Shaping a nanobody against a TIGR02293 family antitoxin

The nanobody covers a patch of helices and loops in the C-terminal part of its target, a toxin-antitoxin system antitoxin component of the TIGR02293 family. Much of this surface is hydrophobic, with aromatic rings, leucines and prolines lying near acidic side chains and exposed backbone.

Target sequence: MTTVSPAKIAAVMALTPLPRSFAELDDRVRGGLPKSALRASVEHVARTTEERRNLLFRIIPEATFKRRRDLLNPDESEKAERLARVFATAEYVWDSEADAREFLNIPHPLLDGRTPLDVSMTELGARRVEELLWKLFYGIPA

Starting nanobody: DVQLQASGGGSVQAGGSLRLSCVASQNISGIGFMGWYRQVPGSQRERVALILFDYPQYAGSVEGRFTISRDNAKNSIYLQMNNLKPEDSAVYYCRAQIGQTYWGQGTQVTVSS

In silico complex, binder last:
Amino acid sequence: MTTVSPAKIAAVMALTPLPRSFAELDDRVRGGLPKSALRASVEHVARTTEERRNLLFRIIPEATFKRRRDLLNPDESEKAERLARVFATAEYVWDSEADAREFLNIPHPLLDGRTPLDVSMTELGARRVEELLWKLFYGIPA
Amino acid sequence: DVQLQASGGGSVQAGGSLRLSCVASQNISGIGFMGWYRQVPGSQRERVALILFDYPQYAGSVEGRFTISRDNAKNSIYLQMNNLKPEDSAVYYCRAQIGQTYWGQGTQVTVSS
């Protein structure tokens, strides 16, 4: 399965230093990512400030997010990494941050009329979106 | 290596129509990602219209006025541009994604008031 590098995923989350491997990225996710990782990911994906807030609180309830001091828990961290991976993949395939954002926010018939962003809110949905992106990249029919 | 050749640009008065063509050097029937971008000097290229797995998508500014289509037998995509406005003036580029991005040479569209 083709995938973008762990450094590209981590860059979307504004993580420093960048991980050298997926094992390193996985260790950080399991240990808890900073709250800023989710904010950075949402900022790339959402088109407006209102959409950023709505997306952020779809992933983590507002009260829960406010109670987090510095780090997300592992489950929340996995959701942040998932969003970042989908965006990093879209950015790579479209070769444009703006086009990637547009793709993620426009409904598509192959996704049952849902936006790729909405579909990506589950693990299996994110895999469907990533598969679609790689088919676009390699010129493989749907 | 894919070569894309765009044509059909020109000058037209507002309200007029033009049809752009883009011919690919190889079979396009399996390509999931082709379309048109445009660029005004000093700005970034912007998406105009794309075909994603045979489904067209349009920029909001051209929806309802522009129609993208594909003719696999001629290895071509087209952009029918109706009710043209001065703000549609730009160099139009065709794009295909086949493992990497390929761009055609631009064709100038000029819409006068």

Every structure and outcome here comes from a structure prediction model, and nothing has been measured in a binding experiment. Residues are numbered sequentially along each chain, not by an antibody scheme.

At the start, binder Phe33, Leu50 and Leu52 gather around target Trp94. In CDR2, Phe53 lies against a broad, largely hydrophobic patch, and Tyr55 rests on target Pro109 and Leu110. In CDR3, Gln97 and Gly99 meet target Phe137. Binder Tyr37 and Arg95 engage target Asp99, while binder Arg47 pairs with target Glu102. Each variant is made from the best design so far and compared with it.

The replacement F53P, in CDR2, makes the nanobody much less likely to bind, by the model. Phe53 touches target Leu110, Leu132, Lys135, Leu136, Pro141 and Ala142, whereas the proline variant cannot be placed on the target with confidence. Proline both removes the large ring and restricts the backbone, and either effect could be responsible. Phe53 stays.

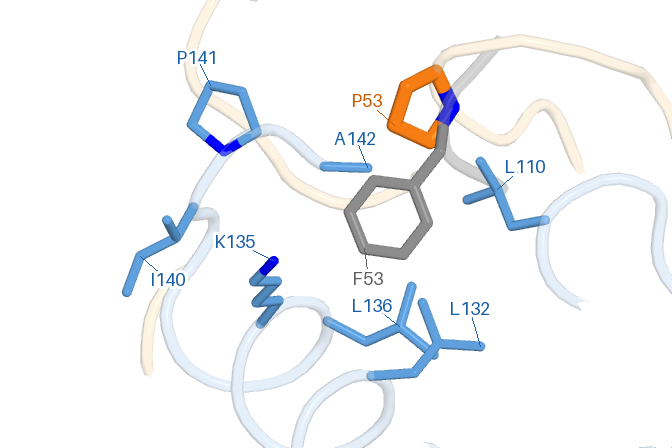
F53P is laid onto the earlier design's pose near target Leu110, Leu132, Lys135 and Leu136, with the old side chain gray, the new one orange and the target's residues blue. These views use one predicted model apiece and draw its polar contacts as dashes; the description keeps to bonds found in a majority of the models.

With Q57S, also in CDR2, the model finds binding less likely. Gln57 only grazes target Ile106, Pro107 and His108, and serine keeps no consistent contact, although binder Leu52 gains one with target Leu136. Serine may simply be too short to reach this target loop. The replacement is dropped.

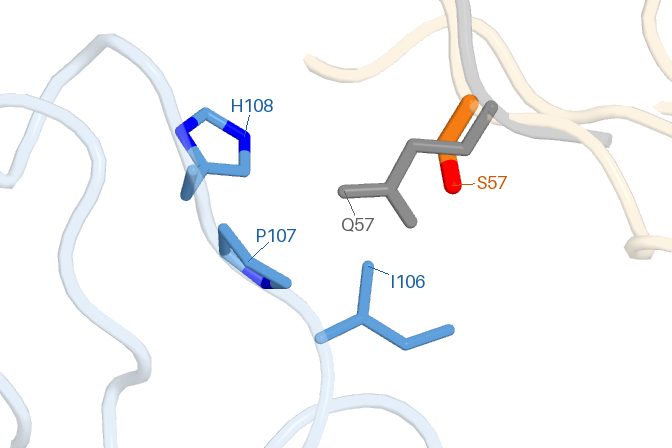
Q57S is shown beside target Ile106, Pro107 and His108.

Q97L, in CDR3, gives a variant that is predicted to be more likely to bind. Glutamine leans on target Phe137, while leucine reaches Trp94 and Leu136 as well. A nonpolar side chain probably suits this hydrophobic cluster better than an amide does. Elsewhere, binder Gly30 and Phe53 pick up target Ile140, and binder Leu52 meets Leu136, while binder Tyr37 and Leu50 let go of target Asp99 and Trp94, respectively. Leu97 is carried forward.

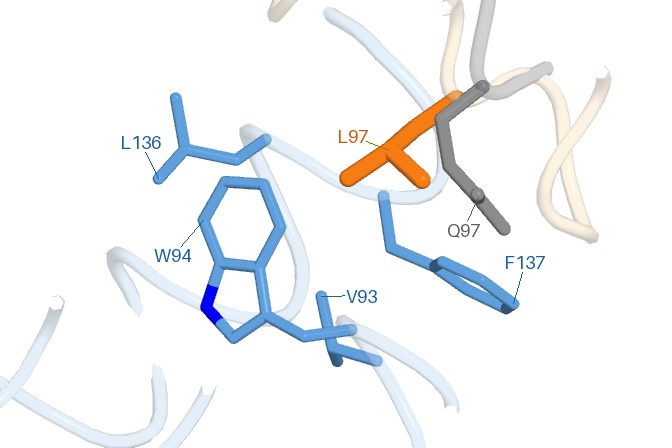
Q97L is shown among target Val93, Trp94, Leu136 and Phe137.

The CDR2 replacement Y55I lowers the modelled likelihood of binding. Tyrosine covers target Pro109 and Leu110, and isoleucine touches only Pro109. The lost contact need not be the cause, since isoleucine also branches close to the backbone and could sit awkwardly in this loop. Tyr55 is retained.

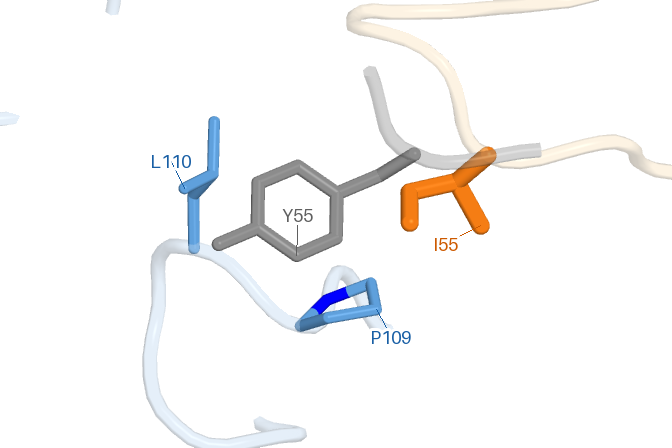
Y55I is shown next to target Pro109 and Leu110.

F33H, in CDR1, leaves the nanobody about as likely to bind as before, according to the model. Phenylalanine contacts target Trp94 and Leu136, and histidine keeps only Trp94. Binder Leu52 gains contacts with target Trp94, Phe103 and His108, while binder Leu97 loses target Phe137 and binder Thr101 loses target Asp95. These shifts may roughly cancel, and the best design so far is unchanged.

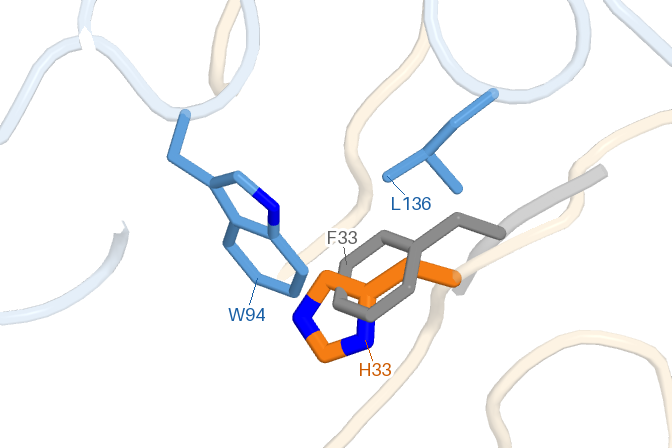
F33H is shown with target Trp94 and Leu136.

After L97H, in CDR3, the model rates binding far less likely. Histidine keeps target Phe137 and forms a hydrogen bond to the backbone of Val93, but gives up leucine's contacts with Trp94 and Leu136. Binder Gly30 and Phe53 also release target Ile140, though there is some new packing against target Trp94 and Leu132. The hydrogen bond apparently cannot repay the cost of putting a polar ring in a hydrophobic cluster. Leu97 stays.

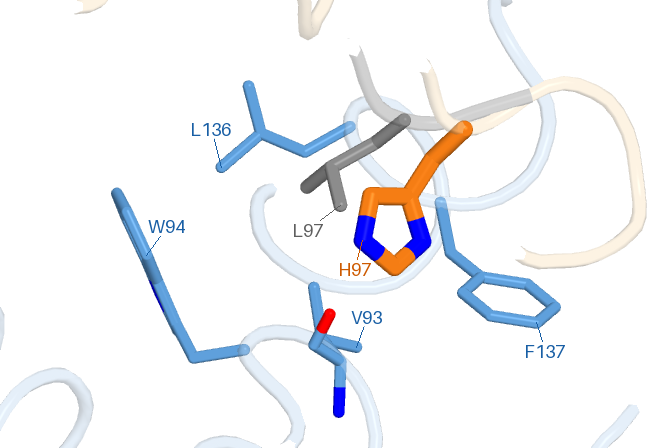
L97H is shown among target Val93, Trp94, Leu136 and Phe137.

G32N, in CDR1, makes binding more likely in the prediction. Glycine merely brushes target Lys135, Leu136 and Gly139. Asparagine rests against Leu136 and hydrogen bonds to the backbone of target Lys135 and Ile140, which suggests that its short amide satisfies backbone groups exposed where the helix ends. Binder Leu52 adds target Phe103 and His108, and binder Phe53 trades target Ile140 for Leu132. Binder Gly30 loses its bond to Ile140, and binder Leu97 its contact with target Phe137. This variant becomes the best design so far.

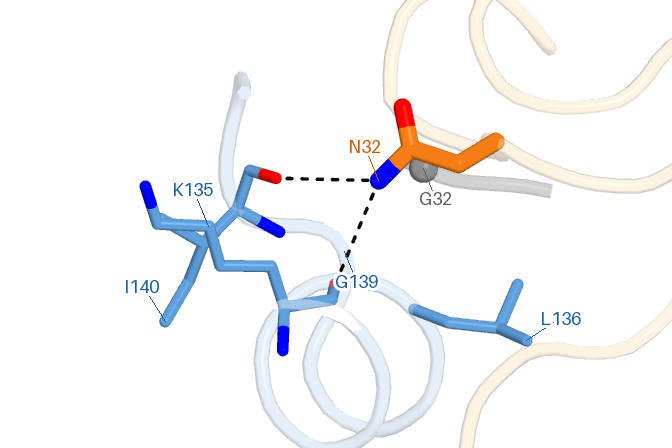
G32N is shown beside target Lys135, Leu136, Gly139 and Ile140.

The variant with Y55L in CDR2 is less likely to bind, by the model. Tyr55 now touches target His108, Pro109 and Leu110, and leucine keeps the latter two. Binder Leu52 also loses target Phe103 and His108, including its backbone hydrogen bond, while binder Gln57 gains a hydrogen bond to His108. Leucine may disturb how the rest of CDR2 settles on the target, and it is not kept.

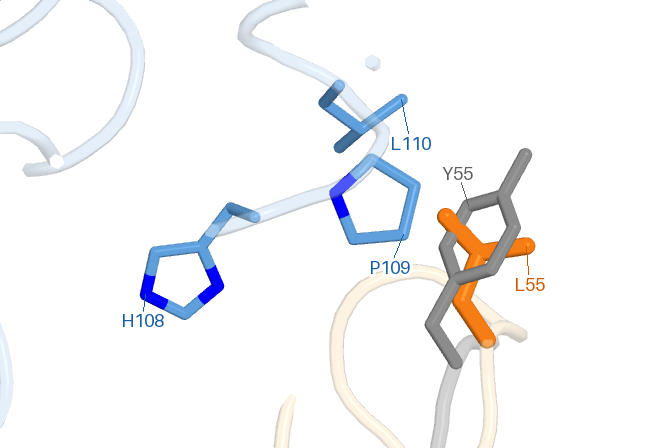
Y55L is shown against target His108, Pro109 and Leu110.

F33L, in CDR1, raises the predicted likelihood of binding. Both side chains lie against target Trp94, so the visible difference is among the neighbors. In the binder's framework, Tyr37 recovers its packing and hydrogen bond with target Asp99, and Leu50 returns to Trp94. A compact aliphatic side chain may fit beside the tryptophan more easily than a ring does. Leu33 joins Asn32 and Leu97 in the best design so far.

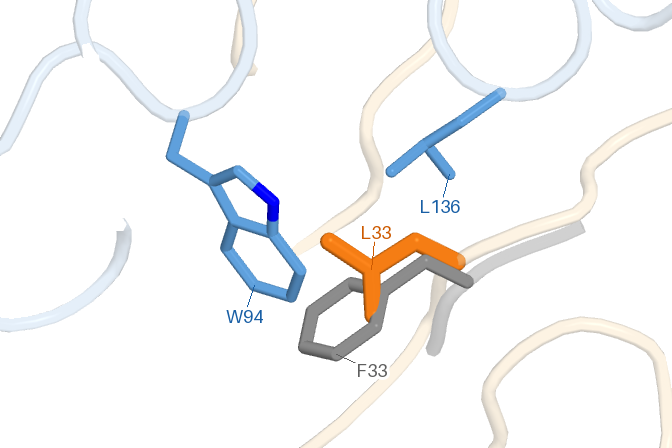
F33L is shown with target Trp94 and Leu136.

L33Y, at the same position, leaves the nanobody less likely to bind in the model. Tyrosine still meets target Trp94, and binder Arg95 now lies against it too, but the recovered contacts of binder Tyr37 and Leu50 disappear. Phenylalanine and histidine fare alike here, and leucine does better than both phenylalanine and tyrosine, so a flat ring seems to be the poorer shape. Leu33 remains.

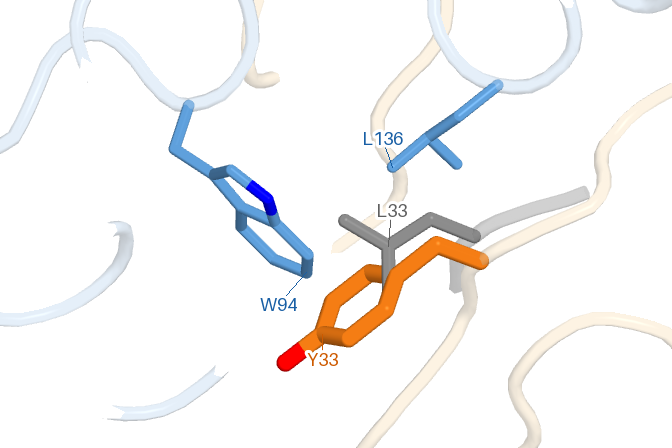
L33Y is shown with target Trp94 and Leu136.

With R95F, at the base of CDR3, binding is computed to be less likely. Arginine forms a salt bridge with target Asp99 and a hydrogen bond to the backbone of Trp94. Phenylalanine can do neither and finds no lasting partner. Binder Leu52 also loses Trp94 and its hydrogen bond to target His108, and binder Tyr55 slips off His108. This acidic spot probably favors a positive charge, and Arg95 is kept.

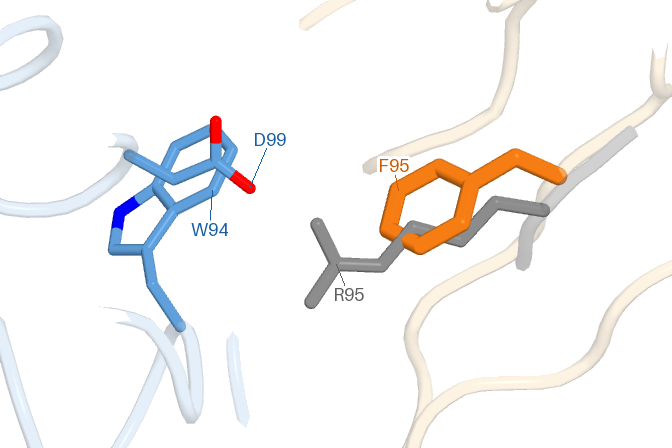
R95F is shown near target Trp94 and Asp99.

G99H, in CDR3, makes no clear difference to the predicted likelihood of binding. Histidine preserves glycine's backbone-to-backbone hydrogen bond with target Phe137, and both it and binder Ile98 come to touch target Tyr138. The backbone bond evidently survives an added side chain, but the contacts do not explain why the extra packing brings no gain. Gly99 stays.

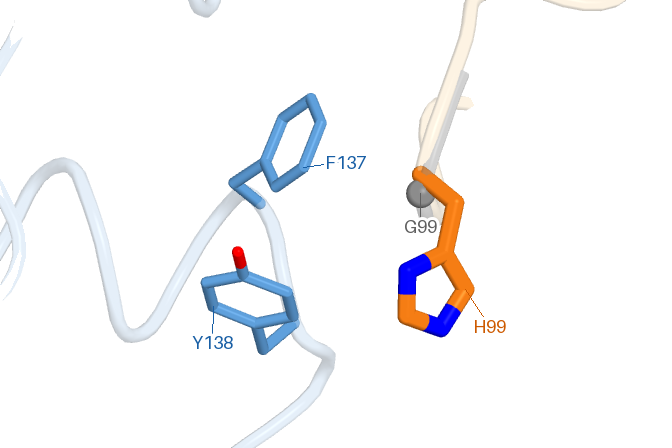
G99H is shown beside target Phe137 and Tyr138.

The CDR2 variant Q57I is about as likely to bind as the best design so far, by the model. Glutamine and isoleucine both contact target Ile106, which serine fails to do, so reach may matter more than polarity here. Binder Arg47 and Arg95 add packing against target Glu102 and Trp94, respectively. Binder Tyr37 and Leu50 lose their contacts at no evident net cost, a reason not to credit those contacts alone for the benefit of Leu33. Gln57 is retained.

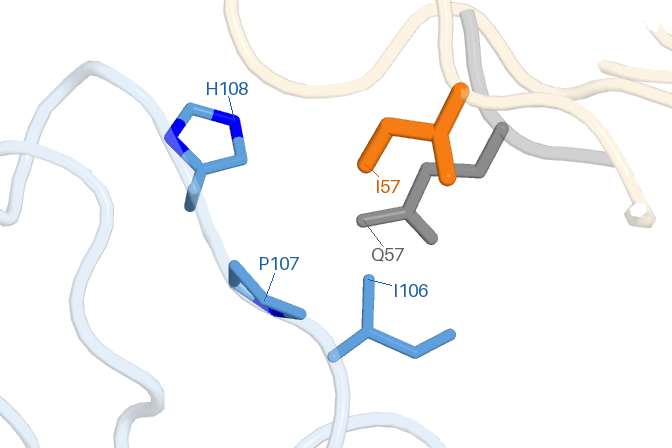
Q57I is shown beside target Ile106, Pro107 and His108.

Y55Q, in CDR2, leaves the modelled chance of binding essentially level. Glutamine keeps tyrosine's contacts with target His108 and Pro109 and gives up Leu110. Neither the aromatic ring nor its contact with Leu110 appears essential. The replacement is not carried forward.

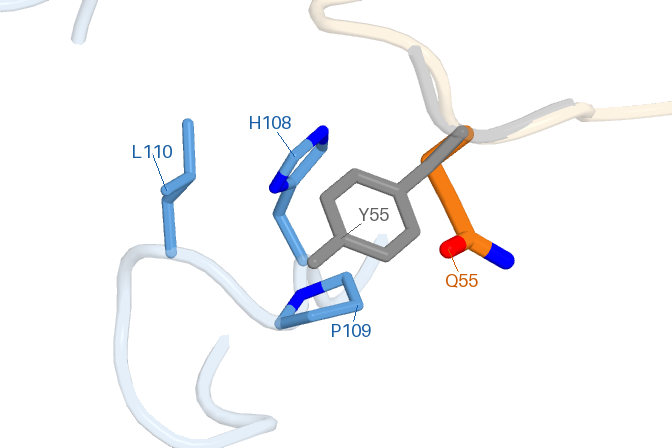
Y55Q is shown against target His108, Pro109 and Leu110.

F53V, in CDR2, produces a variant that the model considers less likely to bind. Phenylalanine spans target Leu110, Leu132, Lys135, Leu136 and Ala142, but valine reaches only Leu110. Binder Asn32 and Leu52 lose hydrogen bonds to target Ile140 and His108, respectively, and binder Tyr55 leaves His108. New contacts from binder Gly30 and Asn32 do not seem to compensate. This patch probably needs size as well as hydrophobicity, and Phe53 remains.

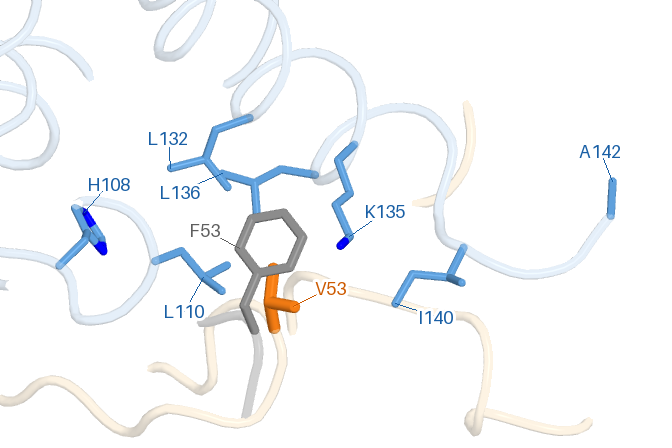
F53V is shown among target Leu110, Leu132, Lys135, Leu136 and Ala142.

With R95K, in CDR3, the nanobody is predicted to be about equally likely to bind. Lysine keeps the salt bridge to target Asp99 but not arginine's hydrogen bond to the backbone of target Trp94. Set beside R95F, this points to charge as the important property. The design keeps Arg95.

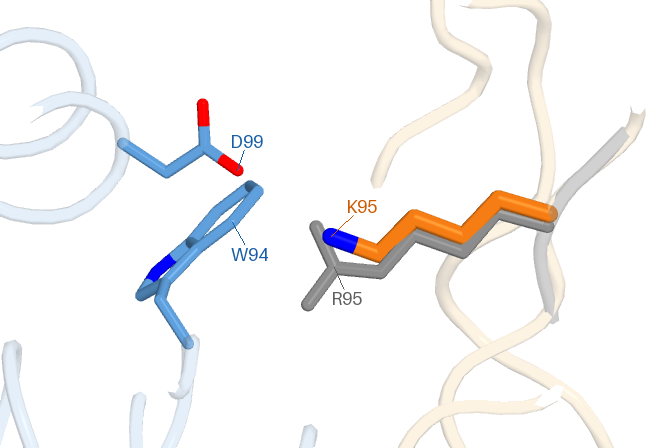
R95K is shown near target Trp94 and Asp99.

Y55A, in CDR2, leaves binding about as likely as before in the prediction. Like glutamine, alanine touches target His108 and Pro109 and loses Leu110. Since so small a side chain suffices, isoleucine and leucine may suffer from their branched shapes, although both are tested in earlier versions of the design. Tyr55 stays.

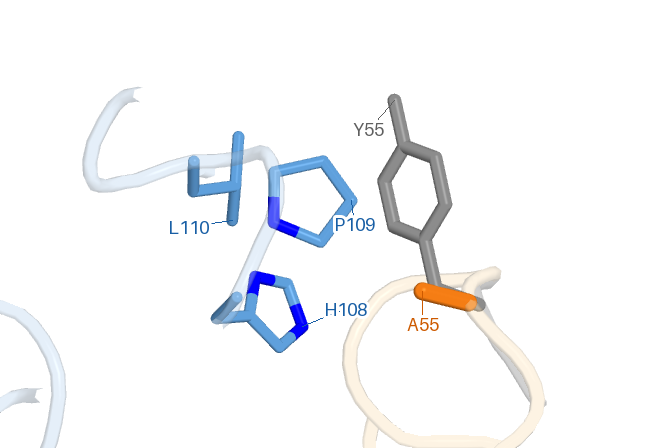
Y55A is shown against target His108, Pro109 and Leu110.

The best design overall carries G32N, F33L and Q97L. By the model, it is far more likely to bind than the starting nanobody, and its interface is predicted with confidence.

Final nanobody: DVQLQASGGGSVQAGGSLRLSCVASQNISGINLMGWYRQVPGSQRERVALILFDYPQYAGSVEGRFTISRDNAKNSIYLQMNNLKPEDSAVYYCRALIGQTYWGQGTQVTVSS

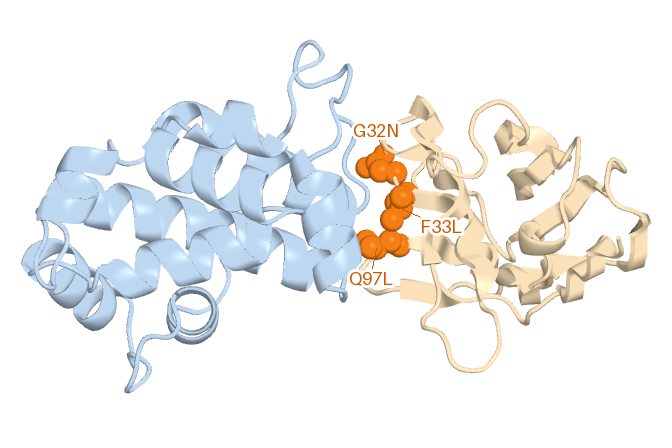
The whole final complex is shown with the target pale blue, the binder pale orange and the side chains from G32N, F33L and Q97L as orange spheres.

Against this target, the predictions favor hydrophobic side chains matched in size and shape to each site. Binder position 53 calls for a large one, such as phenylalanine, to span target Leu110, Leu132 and Leu136. Leucine is the best residue tried at position 33, against target Trp94, and at position 97, against target Val93, Leu136 and Phe137. Binder Leu50 and Leu52 extend this packing, though neither is varied.

The favored polar groups have specific partners: asparagine at binder position 32 for the backbone of target Lys135 and Ile140, and arginine or lysine at position 95 for target Asp99. Other binder positions are more tolerant. Position 57 accepts glutamine or isoleucine, which both reach target Ile106, position 55 accepts tyrosine, glutamine or alanine, and position 99 accepts glycine or histidine. The predictions argue against proline or valine at 53, histidine at 97, rings at 33, phenylalanine in place of the charge at 95, serine at 57, and isoleucine or leucine at 55.